Editing a nanobody against a Deinococcus response regulator

The target was a response regulator transcription factor from Deinococcus, or possibly one domain of it: MDGIQTAAEVKRGWPGSGIRVPHATSPLTPRETEVLRLIADGQGNREIAEQLGMSVSTVKLHVQDILVKLRAADRTQAAVQALRRGLL

The starting binder was a 123-residue nanobody (VHH): QVKLEESGGGSVQAGGSLRLSCAASGHISSTYFMGWFRQVPGKEREGVARITRSGSLAWYADSVRDRFTISQDNAKNTVYLQMNSLKLEDTAIYYCTLGKYLGAANEADVDVWGQGTQVTVSS

The site lay on a helical stretch of the target bearing Lys60, Leu61, Gln64, Asp65, Val68 and Lys69, with Ser26 and Arg71 in nearby loops. Numbering runs sequentially along each chain and follows no antibody scheme. All structures and changes in binding were computed, and none was checked by experiment. Each round edited the baseline, meaning the best design up to that point.

Round 1 made the edit L102W in CDR3. The starting nanobody had no reliable pose, so Leu102 had no contacts to assign. The variant was probably the stronger binder, and it became the baseline. Trp102 lay against the target's Val68, suggesting that the broad indole ring covered this hydrophobic side chain better than leucine could.

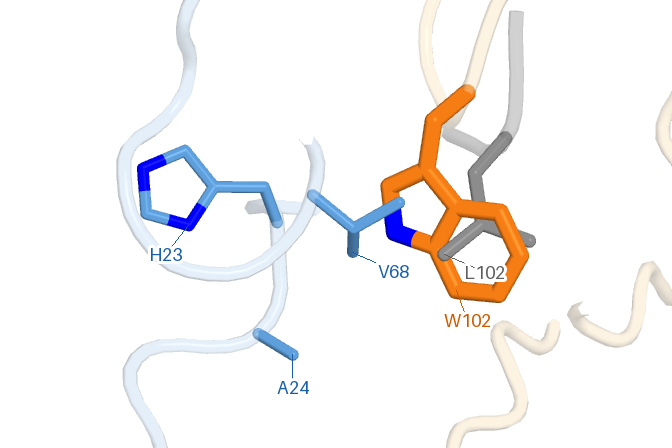
L102W near the target's His23, Ala24 and Val68, with the old side chain gray, the new one orange and target residues blue. Only one of the repeated predictions is pictured each time, with dashes for its possible hydrogen bonds; only those that persist from model to model count as bonds in the text.

Round 2 tried R53Y in CDR2. Arg53 had rested on the target's Gln64 and hydrogen-bonded to it through its own backbone. Binding was expected to fall sharply, and the edit was dropped. The variant had no dependable pose. A rigid aromatic ring may have been hard to fit where the backbone came so close to the helix.

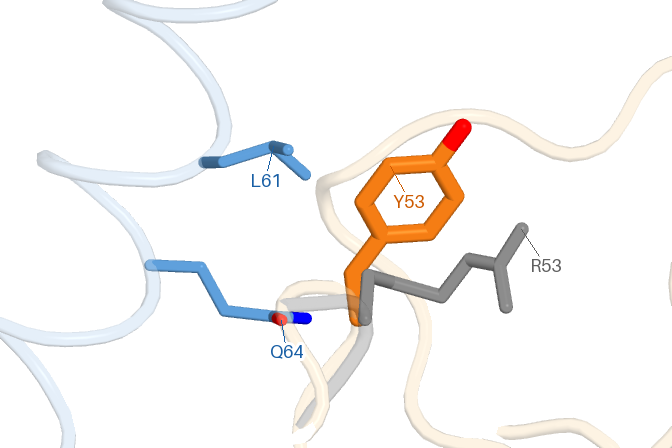
R53Y beside the target's Leu61 and Gln64.

Round 3 combined T52S in CDR2 with G103R in CDR3. Thr52 had hydrogen-bonded to the target's Asp65 and packed against Val68, while Gly103 grazed the target's Trp14. The pair lost on predicted affinity and was discarded. No clear pose emerged. Serine lacks threonine's methyl group, and arginine would bring positive charge near the target's Arg71, so either could have been responsible.

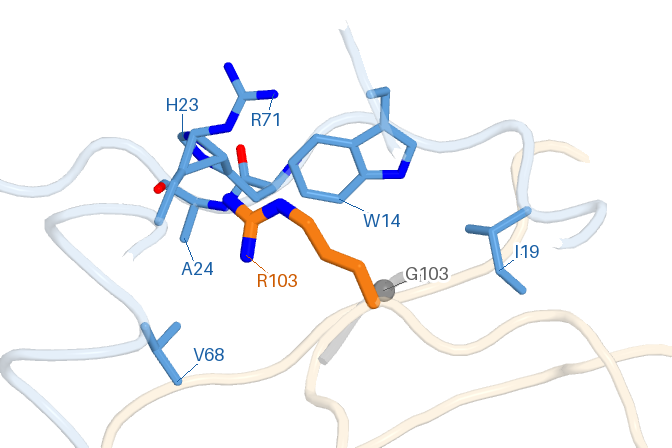
G103R with the target's Trp14, Val68 and Arg71.

Round 4 paired W102L with A104W in CDR3. Trp102 had covered the target's Val68, and Ala104 had only brushed Trp14. The variant was modelled as binding much more loosely, so the baseline stood. It could not be placed with confidence. Undoing the round 1 edit was a plausible cause, though the new bulk at position 104 may have contributed.

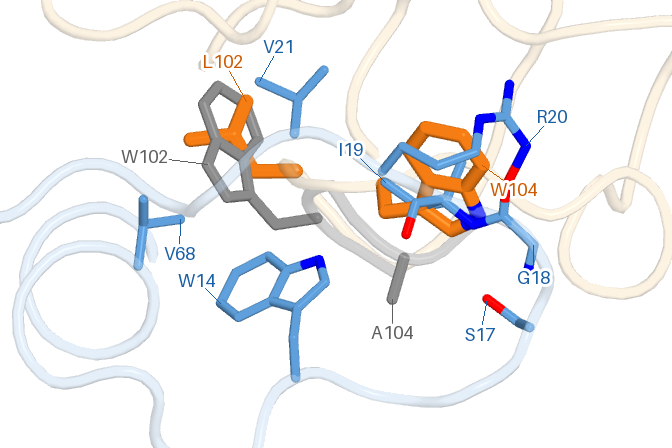
W102L and A104W with the target's Trp14, Ile19 and Val68.

Round 5 introduced G103Y and A104N, replacing residues that made only glancing contact with the target's Trp14. Computed binding was stronger than the baseline's, and both edits were kept. In a shifted pose, Tyr103 hydrogen-bonded to the backbone of the target's Val68 and packed against Arg71, while Asn104 still just skimmed Trp14. Tyrosine offers both a hydroxyl for an exposed backbone group and a flat face for arginine. That made it the likelier contributor, although this round did not separate the edits.

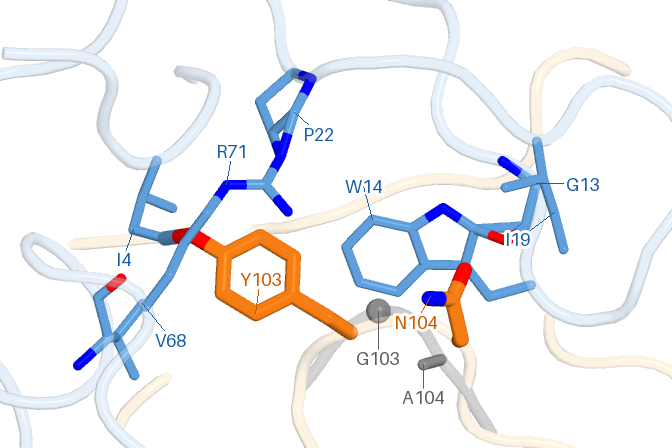
G103Y and A104N with the target's Trp14, Val68 and Arg71.

Round 6 tested F33Y in CDR1, where Phe33 had packed against the target's Gln64 and Val68. The variant was probably the weaker binder and was set aside. The pose moved, but Tyr33 touched the same residues, leaving the loss unexplained by contacts. The added hydroxyl may have been partly buried without a partner.

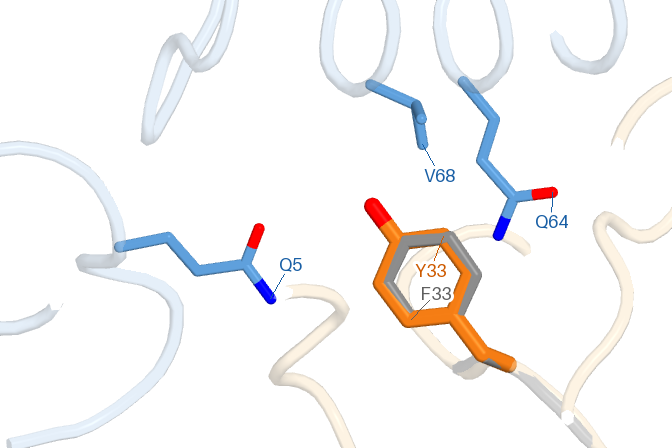
F33Y with the target's Gln5, Gln64 and Val68.

Round 7 put W102L together with N104P. Trp102 had sat on the target's Val68, with Asn104 at the fringe of Trp14. Binding was expected to drop steeply, and neither edit was retained. No trustworthy pose remained. Proline could have distorted CDR3, but every design with Leu102 had lacked a clear pose, which suggested that the tryptophan mattered.

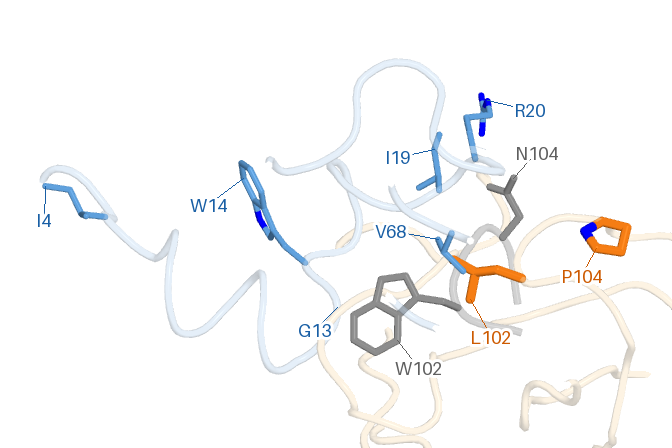
W102L and N104P with the target's Trp14, Ile19 and Val68.

Round 8 made the CDR3 edit Y101M. Tyr101 had no lasting contact with the target. The variant won on predicted affinity and became the baseline. Met101 made no lasting contact either, so the contacts did not account for the gain. The pose shifted, and the flexible methionine may have let the neighbouring Trp102 and Tyr103 settle differently.

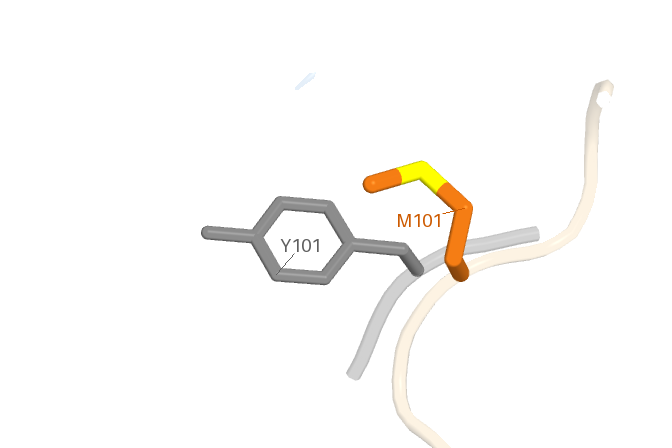
Y101M, with no target residue near enough to draw.

Round 9 tried Y103A. Tyr103 had hydrogen-bonded to the backbone of the target's Val68 and by now packed against both Val68 and Arg71. The variant was predicted to bind more loosely and was not kept. The pose changed, and Ala103 held no steady contact. Removing the ring and hydroxyl on their own supported the view that tyrosine had contributed in round 5.

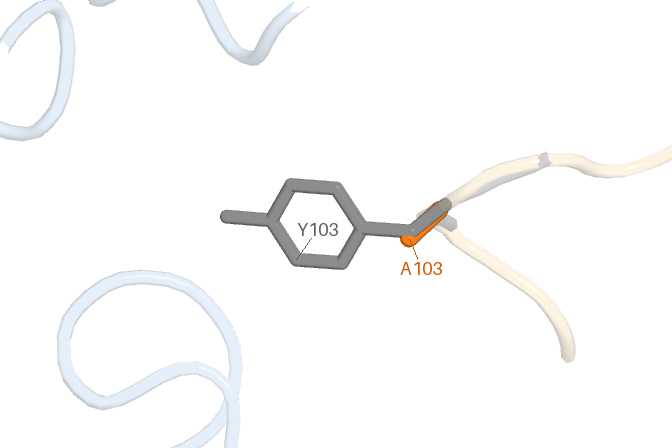
Y103A, with no target residue within drawing range.

Round 10 combined Y32L in CDR1 with N104H. The backbone of Tyr32 had hydrogen-bonded to the target's Gln64, while Asn104 no longer touched the target consistently. Modelled binding was far weaker than the baseline's, and the pair was dropped. Leu32 kept the backbone bond, His104 found no partner, and a shift in pose brought the binder's Trp59 against the target's Gly3. These contacts did not explain the loss. The tyrosine ring may have supported the shape of CDR1, but neither edit was tested alone.

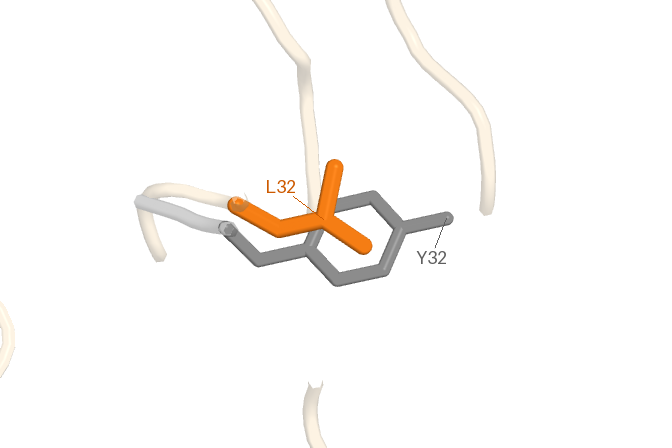
Y32L, with no target residue close enough to show.

Round 11 tested Y103D, replacing the tyrosine that engaged the target's Val68 and Arg71. The variant was probably a much weaker binder, and the baseline stayed. In the altered pose, Asp103 only grazed Arg71, with no salt bridge. Aspartate was presumably too short to reach Val68 as tyrosine had, and its charge is costly to strip of water. An opposite charge did not stand in for the ring.

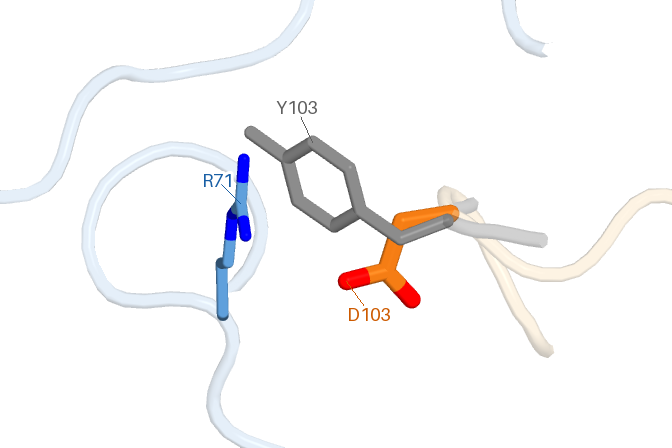
Y103D beside the target's Arg71.

Round 12 paired T52R with N104D. Thr52 had hydrogen-bonded to the target's Asp65, and Asn104 had no regular partner. Binding was expected to decrease greatly, so both edits were discarded. The variant had no reliable pose. Arginine can pair with aspartate, but it was probably too long for a spot where a small threonine already reached, though Asp104 could not be cleared by this round alone.

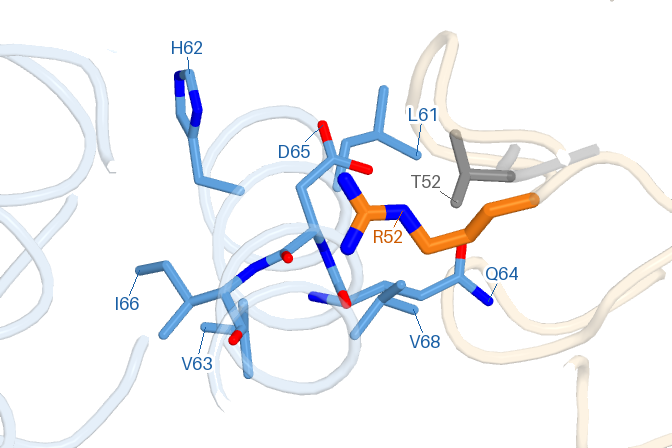
T52R with the target's Leu61, Gln64, Asp65 and Val68.

Round 13 introduced T31A in CDR1 and S54A in CDR2. Thr31 had lightly touched the target's Gln64, and Ser54 had hydrogen-bonded to Asp65. The pair lost heavily on predicted affinity and was not carried forward. Ala31 still brushed Gln64, while Ala54 lay against the target's Leu61 and gave up the bond to Asp65. Depriving that carboxylate of a hydroxyl partner was the likelier cause, although the edits were not separated.

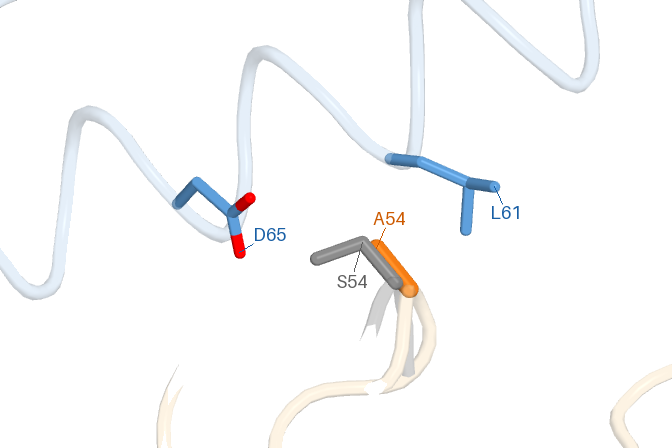
S54A with the target's Leu61 and Asp65.

Round 14 made Y32F and T52I. Tyr32 had bonded through its backbone to the target's Gln64, and Thr52 had bonded to Asp65. The variant was modelled as binding far more loosely, and the baseline was unchanged. No convincing pose was found. Isoleucine is branched like threonine but cannot donate a side-chain hydrogen bond, which may have left Asp65 facing a nonpolar group. Loss of the Tyr32 hydroxyl could also have mattered.

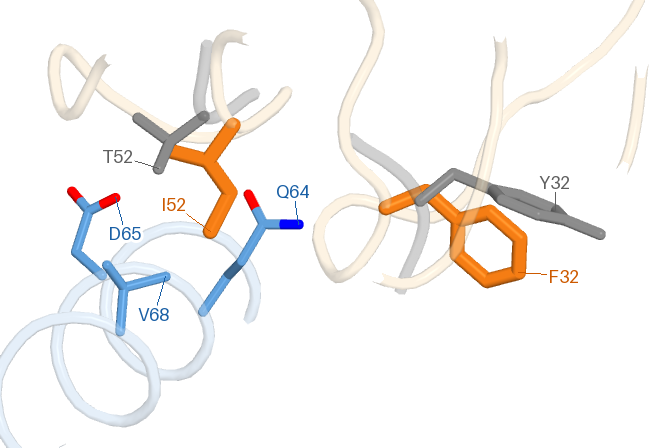
T52I and Y32F with the target's Gln64, Asp65 and Val68.

Round 15 combined S30T in CDR1 with R53L. Ser30 had packed against the target's Lys60 and Arg53 against Gln64, and both had backbone hydrogen bonds to Gln64. Predicted binding was stronger than the baseline's, and both edits were adopted. Thr30 and Leu53 kept those bonds, and Thr30 stayed on Lys60. As the pose shifted, position 53 stopped packing on Gln64 and the binder's Thr52 began to. Threonine's methyl may have improved the fit, or leucine may have helped by removing positive charge near Lys60 without the ring tried in round 2. Neither could be credited alone.

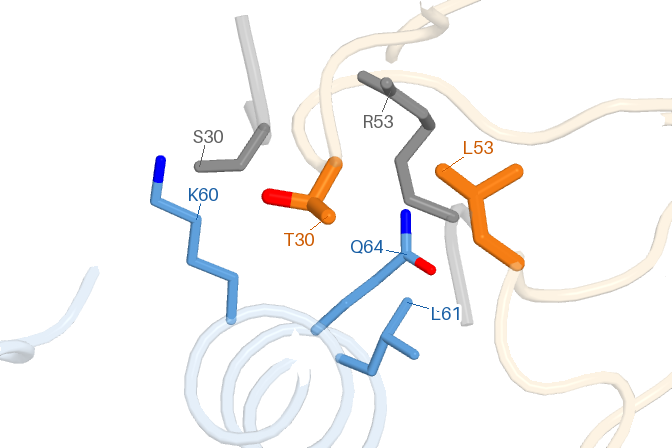
S30T and R53L with the target's Lys60, Leu61 and Gln64.

Round 16 tried N104D by itself, at a position with no steady target contact. The variant was probably about as good a binder as the baseline, which was retained. The pose moved, but Asp104 also stayed clear of the target. This tolerance, albeit on a newer baseline, pointed to T52R as the main problem in round 12.

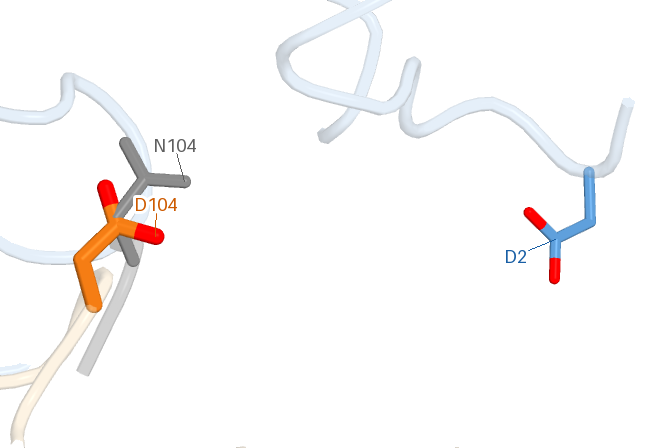
N104D near the target's Asp2.

Round 17 paired S54L with W59Y in CDR2. Ser54 had hydrogen-bonded to the target's Asp65, whereas Trp59 had no persistent contact. Binding was expected to fall a long way, and the edits were dropped. The variant had no dependable pose. As in round 13, the hydroxyl facing Asp65 was gone, making position 54 the likelier source, though an effect of Tyr59 was not excluded.

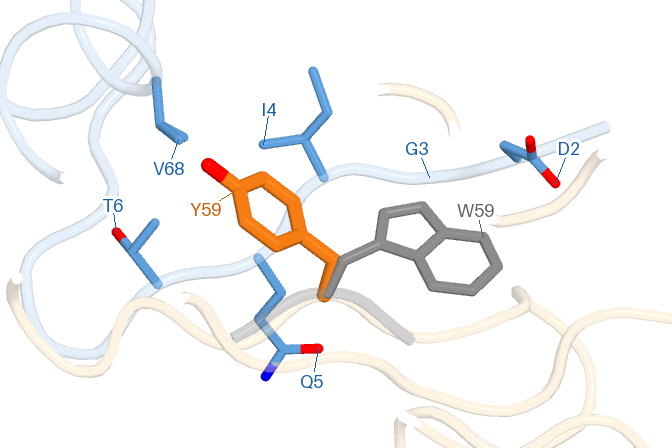
W59Y with the target's Gly3, Gln5 and Val68.

Round 18 tested L57F in CDR2. Leu57 had nestled against the target's Asp65, Val68 and Lys69. The variant lost by a wide margin on predicted affinity and was set aside. It could not be placed confidently. Both side chains are hydrophobic, so the trouble was probably shape, with the larger, flat ring fitting poorly between turns of the helix.

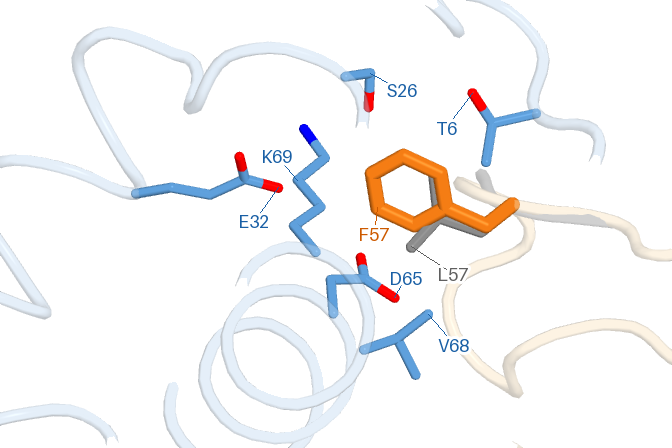
L57F with the target's Ser26, Asp65, Val68 and Lys69.

Round 19 made the CDR2 edit A58T. Ala58 had no steady contact with the target. The variant was predicted to bind much as before and did not replace the baseline. Despite a shift in pose, Thr58 made no steady contact either, consistent with a side chain outside the interface.

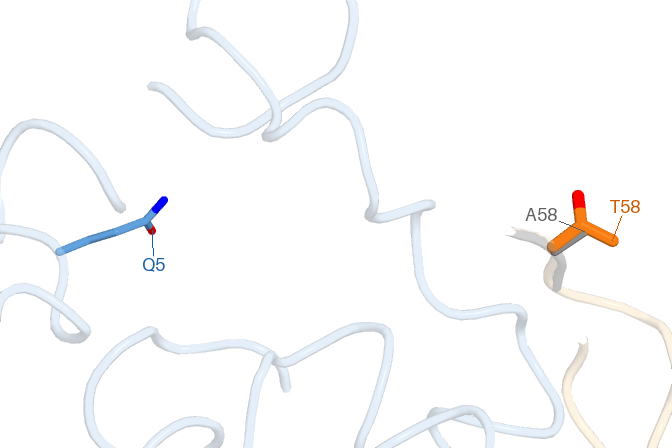
A58T near the target's Gln5.

The best design overall came from round 15 and carried S30T, R53L, Y101M, L102W, G103Y and A104N. It was predicted to bind far better than the starting nanobody, with a confidently modelled interface.

Its sequence was: QVKLEESGGGSVQAGGSLRLSCAASGHISTTYFMGWFRQVPGKEREGVARITLSGSLAWYADSVRDRFTISQDNAKNTVYLQMNSLKLEDTAIYYCTLGKMWYNANEADVDVWGQGTQVTVSS

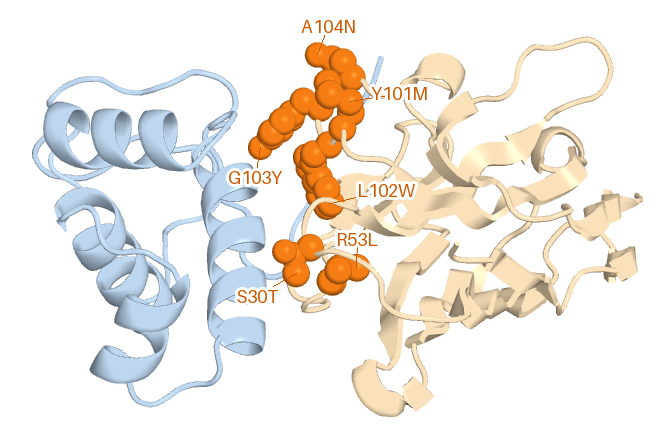
The final complex, with the target pale blue, the binder pale orange and side chains that differ from the start as orange spheres.

The predictions favored a binder built around the target's Gln64, Asp65 and Val68. Gln64 took hydrogen bonds from the binder's backbone at positions 30, 32 and 53, so loop shape probably mattered there, with Thr30 also resting on the target's Lys60. Asp65 was best served by the small hydroxyl side chains of the binder's Thr52, Ser54 and Ser56, although Ser56 was never varied. Val68 called for hydrophobic cover from the binder's Phe33, Leu57 and Trp102, together with Tyr103, which bonded to its backbone and lay against the target's Arg71. Met101 was favored without a direct contact, and the single edits at binder positions 58 and 104 made little difference.

On their own, tyrosine at binder positions 33 or 53, phenylalanine at 57, and alanine or aspartate at 103 were all predicted to weaken binding. Replacing Tyr32, Thr52, Ser54 or Trp102 was also disfavored, though that evidence came from paired edits. Overall, the models preferred aromatic bulk at positions 102 and 103 of CDR3 and compact, closely fitted side chains in CDR2.